Client: The target is the crossover junction endodeoxyribonuclease of Sulfolobus islandicus rod-shaped virus 1: MNIRQSGKYYEYKTLEILEKNGFKALRIPVSGTGKQALPDLIATKNNTIYPIEVKSTSKDVVTVRNFQIEKLFKFCEIFNFCECHPLVTVYYKKYKIVIVYELSQDVRTKEKIKFKYGINS

The starting nanobody is: EVQLLESGGGLVQPGGSLRLSCAASGFIIRNYTMSWVRQAPGKGPEWVSAIFGNLDIIDYADSVKGRFTISRDNSKNTLYLQMNSLRAEDTAVYYCAKYSGYDPDGSDYRGQGTLVTVSS

A model of the two together, with the target as the first chain:
Amino acid sequence: MNIRQSGKYYEYKTLEILEKNGFKALRIPVSGTGKQALPDLIATKNNTIYPIEVKSTSKDVVTVRNFQIEKLFKFCEIFNFCECHPLVTVYYKKYKIVIVYELSQDVRTKEKIKFKYGINS
Amino acid sequence: EVQLLESGGGLVQPGGSLRLSCAASGFIIRNYTMSWVRQAPGKGPEWVSAIFGNLDIIDYADSVKGRFTISRDNSKNTLYLQMNSLRAEDTAVYYCAKYSGYDPDGSDYRGQGTLVTVSS
């Protein structure tokens, strides 16, 4: 099994892009299994913390449910002394591209969010 | 109304350079992920490069790393692709694309494209 087929591959790919762009970033290796909802990655740049949920898909779209989004915003609530902006990153396997999505507060009221890569249609 | 207008394509010899421009209207490019995509004759579209919204994160396809540079001028609402060390395999129609990303603002747009031909 090559590294491209594991969930860790997409997390490390995202870290690489962030670090090349001046972020300091790390992976949280036990997120989601201990009943405490943690982001997949955390990154920092310019007095801002970025909790990150990493997704991958073989399709042109991925649907992310509210609890996965809300955990990022809840994580940000701990950091009242700096800016905190949740991100979702999606690796679109068909196109071999990572897209970074900055989330706004209005998504917190939605049951699901669709992230699409549509420029090829 | 969102509009994207690509320009700067043309015929160039191998090893040469071109700079593509994409004038955007109807939105502020700094707020959105912008990309360049190309389509060679008889082939499917290929992602070339992107700059991700307000984060200023940039990434490139392996085939163009070190040769192409994406940039934007927010005051002119224009996206650029500087293409150096051009090769025959870079021949394609180049499209500028805007991502809205997710619901409710999920519409993506591209322009009509600009042709780049690299030939001796």
């Amino acid at each position: 099994m090559n590294i491209r087929q594991s969930g860790k591959y997409y997390e490390y790919k995202t870290l690489e892009i962030l670090e090349k762009n001046g972020f300091k970033a790390l992976r949280i290796p036990v997120s989601g299994t201990g009943k405490q909802a943690l982001p997949d990655l955390i990154a920092t740049k310019n007095n801002t913390i970025y909790p990150i949920e990493v997704k991958s898909t073989s399709k042109d779209v991925v649907t992310v449910r509210n609890f996965q989004i809300e955990k990022l915003f809840k994580f940000c609530e701990i950091f009242n002394f700096c800016e905190c902006h949740p991100l979702v990153t999606v690796y679109y396997k068909k196109y071999k591209i990572v897209i970074v999505y900055e989330l706004s507060q209005d998504v917190r009221t939605k049951e699901k969010i669709k992230f699409k890569y549509g420029i090829n249609s | 109304e969102v509009q994207l207008l690509e320009s700067g394509g043309g015929l160039v010899q191998p090893g040469g350079s071109l700079r593509l421009s994409c004038a955007a209207s109807g939105f502020i490019i700094r707020n959105y992920t912008m990309s360049w995509v190309r389509q060679a004759p008889g082939k499917g579209p290929e992602w070339v490069s992107a700059i991700f919204g307000n984060l200023d994160i940039i990434d490139y396809a392996d085939s163009v790393k070190g040769r192409f540079t994406i940039s934007r001028d927010n005051s002119k609402n224009t996206l650029y692709l500087q293409m150096n060390s051009l090769r025959a395999e870079d021949t394609a129609v180049y499209y500028c694309a805007k991502y809205s990303g997710y619901d409710p603002d999920g519409s993506d747009y591209r322009g009509q494209g600009t042709l780049v031909t690299v030939s001796s």

Consultant: All structures and binding effects discussed here are computed, not measured.

Client: The first step is I57N, in the binder's CDR2. Does it help or hurt?

Consultant: It is predicted to hurt badly. Binder I57 rests against the target's N21, F23 and V100, and with asparagine there the complex has no reliable pose. This largely nonpolar patch probably needs a hydrophobic partner, which a polar amide cannot supply. The starting design remains the parent sequence, the best so far and the basis for the next mutation.

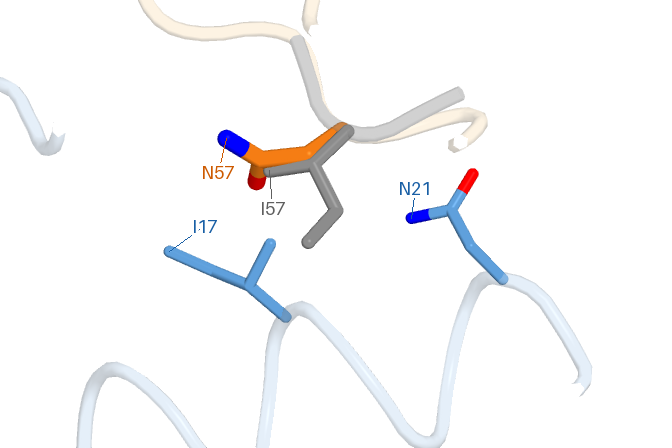
I57N near target I17 and N21, with the old binder laid onto the new pose, the old side chain gray, the new one orange and target residues blue. Only one of the repeated predictions is pictured each time, with dashes for its possible hydrogen bonds; the text counts only contacts that most of the models share.

Client: Does D103R, in CDR3, compromise recognition of the target?

Consultant: No, predicted recognition is about the same. The aspartate only grazes target K110 and K114, and the arginine only K114, which may be why reversing the charge matters so little. The parent sequence keeps D103.

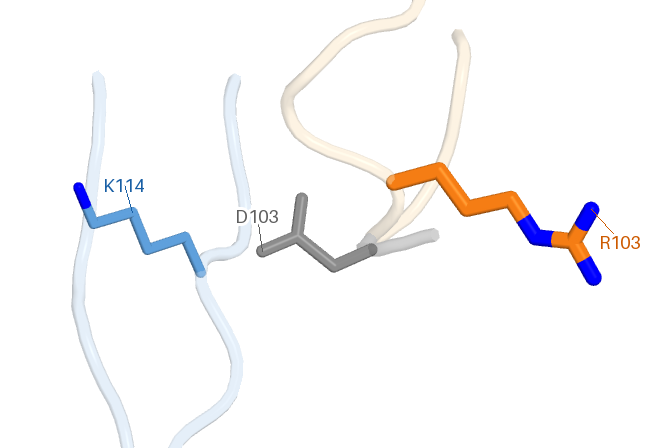
D103R beside target K114.

Client: Is the F52Y variant, altered in CDR2, a weaker or stronger partner for the target?

Consultant: Weaker, the prediction suggests. The phenylalanine lies against target I99 and V100. Tyrosine keeps both, adds packing on target V98 and hydrogen bonds to its backbone, but binder I57 loses contact with target V100. Accommodating a hydroxyl in this nonpolar area may cost more than the new bond repays. F52 stays.

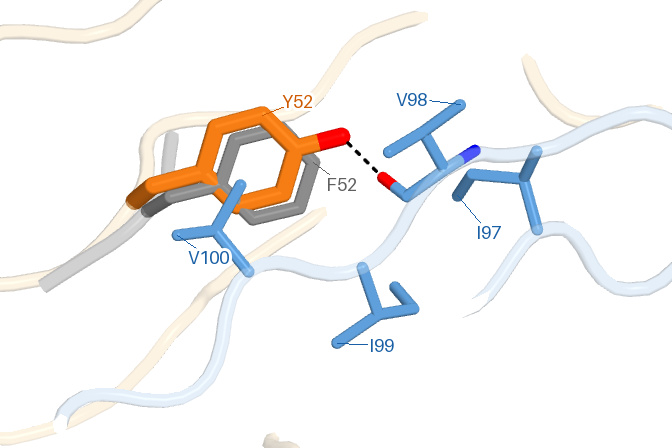
F52Y with target I97, V98, I99 and V100.

Client: Does I58T, also in CDR2, help or hurt?

Consultant: It helps slightly, as modelled. The isoleucine bonds to target N21 through its backbone alone. Threonine keeps that hydrogen bond and adds one from its hydroxyl, a good match for an amide, while binder D59 gains a salt bridge to target K20. I58T joins the parent sequence.

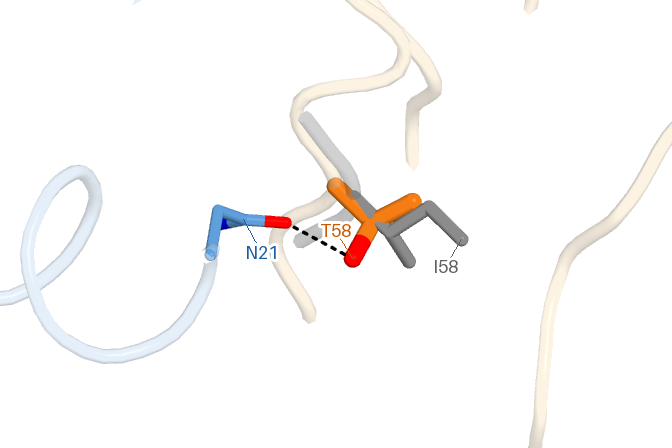
I58T beside target N21.

Client: Does G106W, in CDR3, compromise recognition?

Consultant: Yes, predicted recognition suffers. The glycine brushes target K116, whereas tryptophan finds no lasting partner. Some contacts form elsewhere, but the binder loses the T58 side-chain bond to target N21, D59's packing on target I17 and A97's on target I119. So bulky a ring may shift how the binder sits. G106 stays.

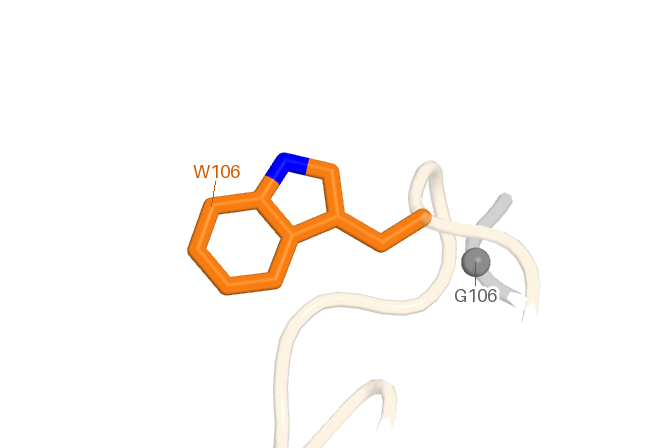
G106W, with no target residue near enough to draw.

Client: Does N54R, in CDR2, make a weaker or stronger partner?

Consultant: Slightly stronger, by the prediction. The asparagine hardly reaches target E102, while the arginine hydrogen bonds to it through the binder's backbone. A positive charge near that glutamate may also help, though no salt bridge appears. N54R is carried forward.

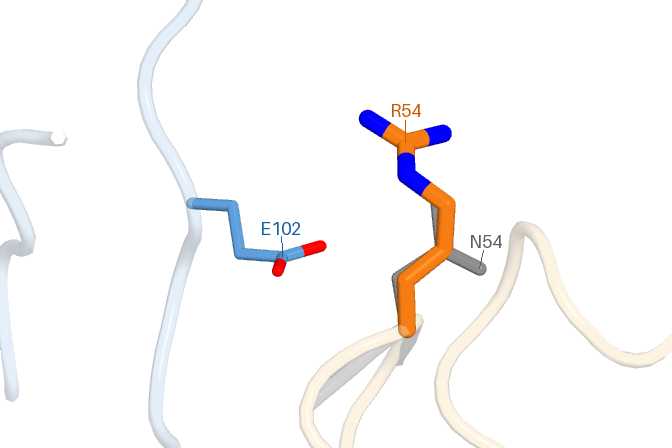
N54R beside target E102.

Client: Does the CDR3 combination Y99L/G101L/D108Y help or hurt?

Consultant: Neither, in the computed comparison. Binder L99 keeps the tyrosine's contact with target Y117 but not with target I119, and the binder's L101 and Y108 only skim the surface, like the residues they replace. Binder P45 picks up target I119, while binder Y102 loses some packing. Gains and losses may cancel, but the individual effects cannot be separated. The parent sequence is unchanged.

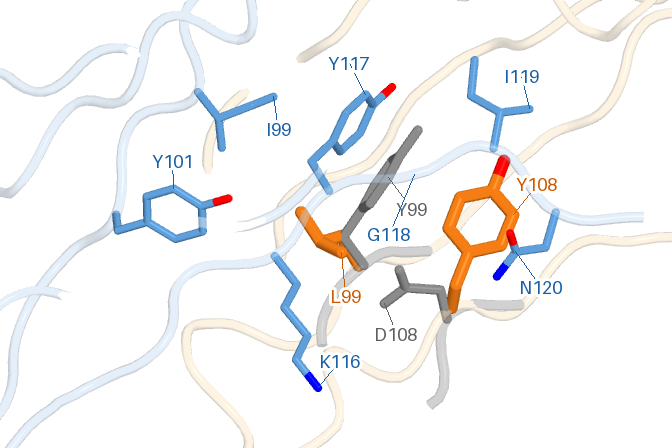
Y99L/D108Y with target I99, Y101 and K116 through N120.

Client: Does Y102P, in CDR3, compromise recognition of the target?

Consultant: Yes, recognition is expected to weaken. The tyrosine nestles among target L103, V107, I113 and F115, and hydrogen bonds to the target's E102 backbone and to both backbone and side chain of its S104. Proline retains only the contact with target F115. It has neither the ring's reach nor the hydroxyl, which probably explains the loss. Y102 stays.

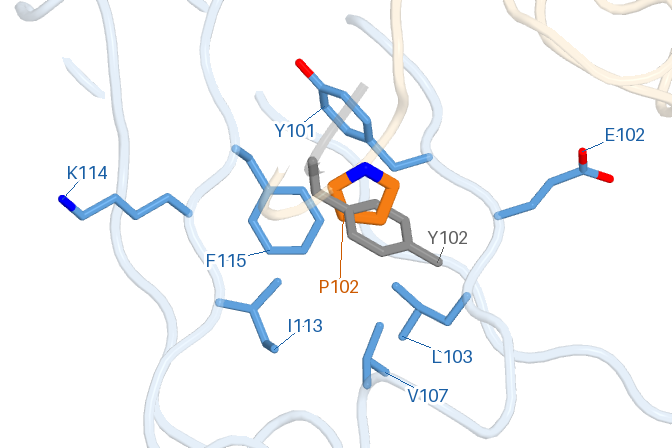
Y102P with target residues including L103, V107, I113 and F115.

Client: Next door in the loop, is the G101W variant a weaker or stronger partner?

Consultant: Far weaker, it appears from the prediction. The glycine makes only glancing contact with target Y101 and K116, while tryptophan packs against target Y101, E102, L103, I113 and F115. Much of that surface already serves binder Y102, which loses its packing on target L103 and its bond to the target's S104 backbone. The new ring may compete with a better-placed neighbor, so its extra contacts are a poor guide. G101 stays.

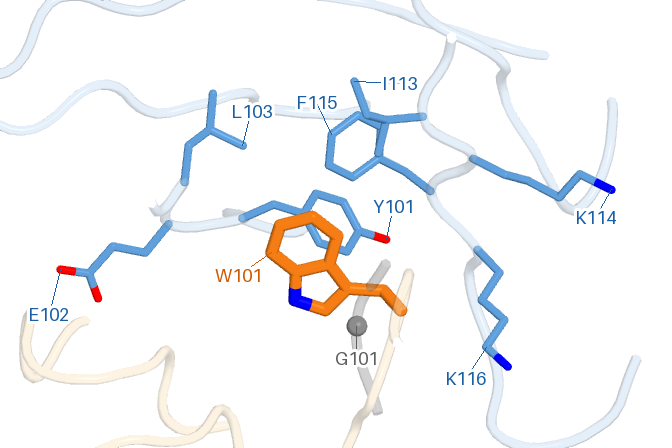
G101W with target Y101 through L103 and I113 through K116.

Client: Does I29F/S100P/P104S, spanning CDR1 and CDR3, help or hurt?

Consultant: It is predicted to help a little. Binder positions 29 and 100 have no stable target contact before or after, and position 104 trades a faint contact with target K110 for one with target K116. Elsewhere, binder D103 gains a backbone bond to target K114, and the binder's W47 and D108 gain packing on target I119 and G118, respectively, although binder Y99 leaves target Y117. Relocating a proline may reshape the loop, but no single mutation can take the credit. All three enter the parent sequence.

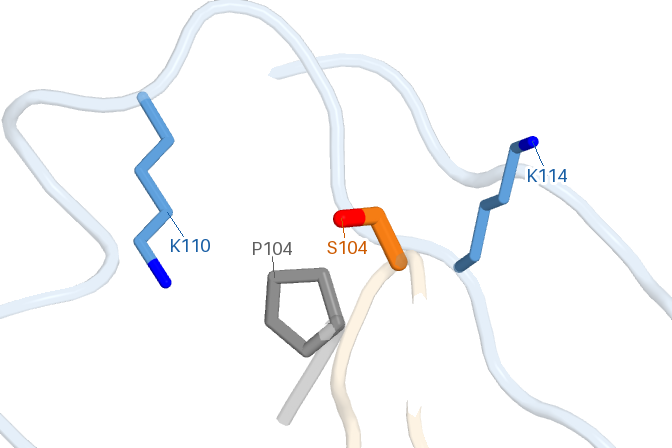
P104S with target K110 and K114.

Client: Does D108I, in CDR3, compromise recognition?

Consultant: No, modelled recognition is essentially unaffected. The aspartate lies against target G118 and I119 and shares a backbone hydrogen bond with that glycine. Isoleucine keeps only the packing on target G118. New contacts, including a bond from binder Y99 to target Y117, may compensate. The mutation is not kept.

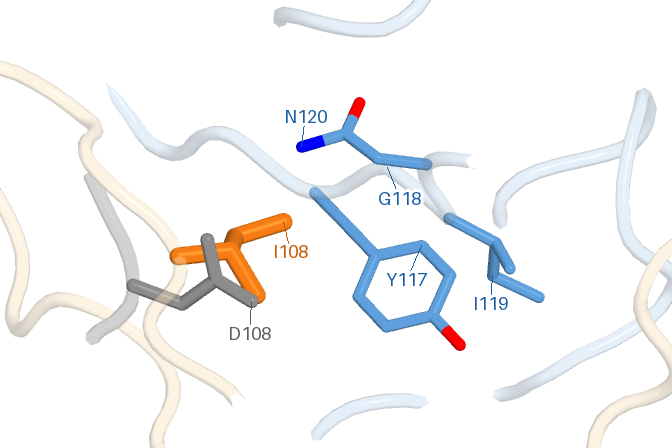
D108I with target Y117, G118, I119 and N120.

Client: Is the Y99M variant, changed in CDR3, a weaker or stronger partner?

Consultant: Stronger, according to the prediction. The tyrosine packs against target I99 and I119, and the methionine against target I99 and Y117. Binder P100 now also meets target Y117, binder F52 reaches target V98, and binder G106 forms a backbone bond with target G118. A slimmer, flexible hydrophobic side chain may let the loop settle better. Y99M is carried forward.

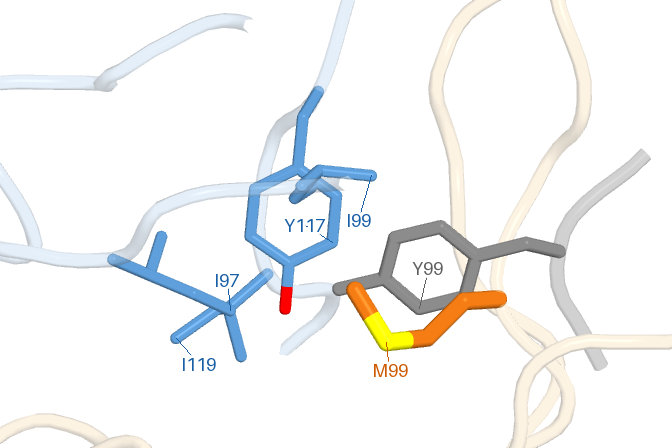
Y99M with target I97, I99, Y117 and I119.

Client: Does S107Q, further along CDR3, help or hurt?

Consultant: Neither, as computed. The serine grazes target G118 and N120, and the longer glutamine packs against that asparagine. This added contact near the end of the target chain seems to be worth little. S107 stays.

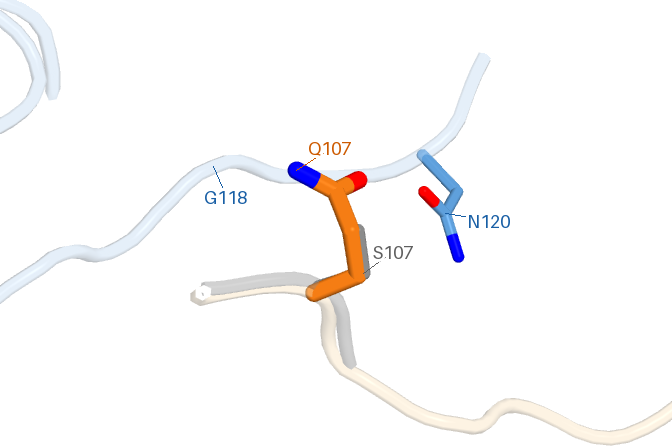
S107Q with target G118 and N120.

Client: Does G106E compromise recognition of the target?

Consultant: No, predicted recognition holds about level. The glycine's backbone bond to target G118 disappears, and glutamate merely brushes target K116. Binder D105 gains a salt bridge to target K114, while CDR2 loses contacts with target V100 and E102, so the changes may offset each other. The parent sequence keeps G106.

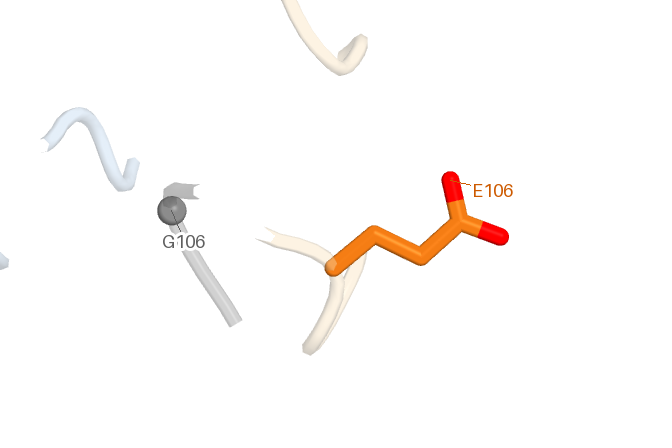
G106E, with the old binder laid onto the new pose and no target residue near enough to draw.

Client: Is the S107L variant a weaker or stronger partner?

Consultant: Apparently neither, going by the prediction. Like serine, leucine only skims target G118 and N120, which probably offer little nonpolar surface to bury it against. This step leaves the parent sequence as it is.

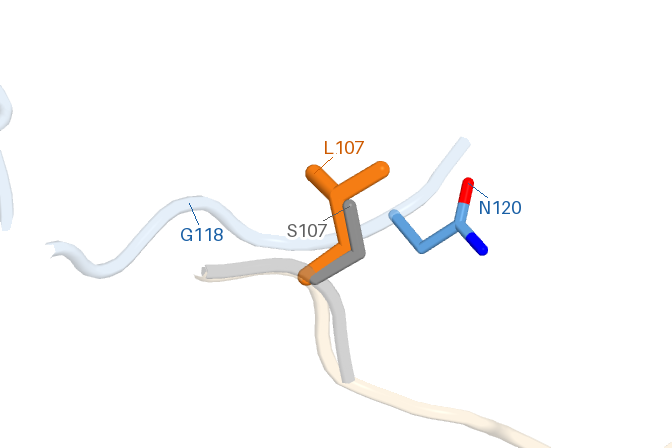
S107L with target G118 and N120.

Client: Which design comes out best overall?

Consultant: The one carrying I29F/N54R/I58T/Y99M/S100P/P104S. It is predicted to bind far better than the starting nanobody, with a confidently modelled interface: EVQLLESGGGLVQPGGSLRLSCAASGFIFRNYTMSWVRQAPGKGPEWVSAIFGRLDITDYADSVKGRFTISRDNSKNTLYLQMNSLRAEDTAVYYCAKMPGYDSDGSDYRGQGTLVTVSS

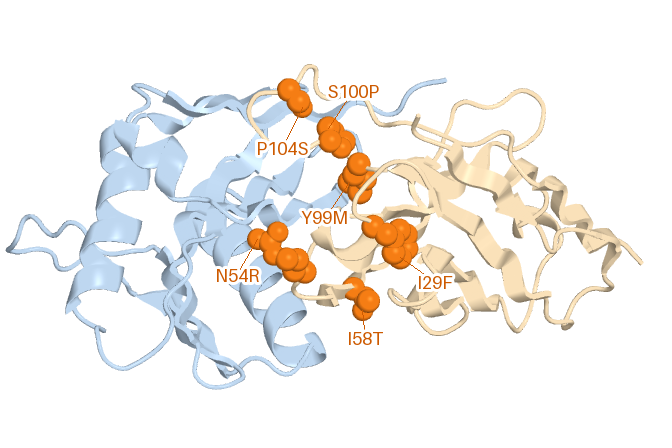
The whole final complex, with the target pale blue, the binder pale orange and side chains that differ from the start as orange spheres.

Client: What does this target want from a binder?

Consultant: The predictions favor hydrophobic cover for the target strand from I97 to V100, supplied by the binder's W47, F52, I57 and a flexible methionine at 99. They also favor tyrosine at binder position 102, packing among target L103, V107, I113 and F115 while hydrogen bonding to target S104. Smaller predicted gains come from threonine at 58 beside target N21, arginine at 54 beside target E102, and I29F/S100P/P104S as a group.

They argue against making binder position 57 polar, adding a hydroxyl at 52, replacing the ring at 102 with proline, or putting tryptophan in place of the glycines at 101 and 106. The substitutions tried at binder positions 103, 107 and 108 make little predicted difference. Overall, the predictions favor preserving the fit of the binder's I57 and Y102 over adding bulk to collect more contacts.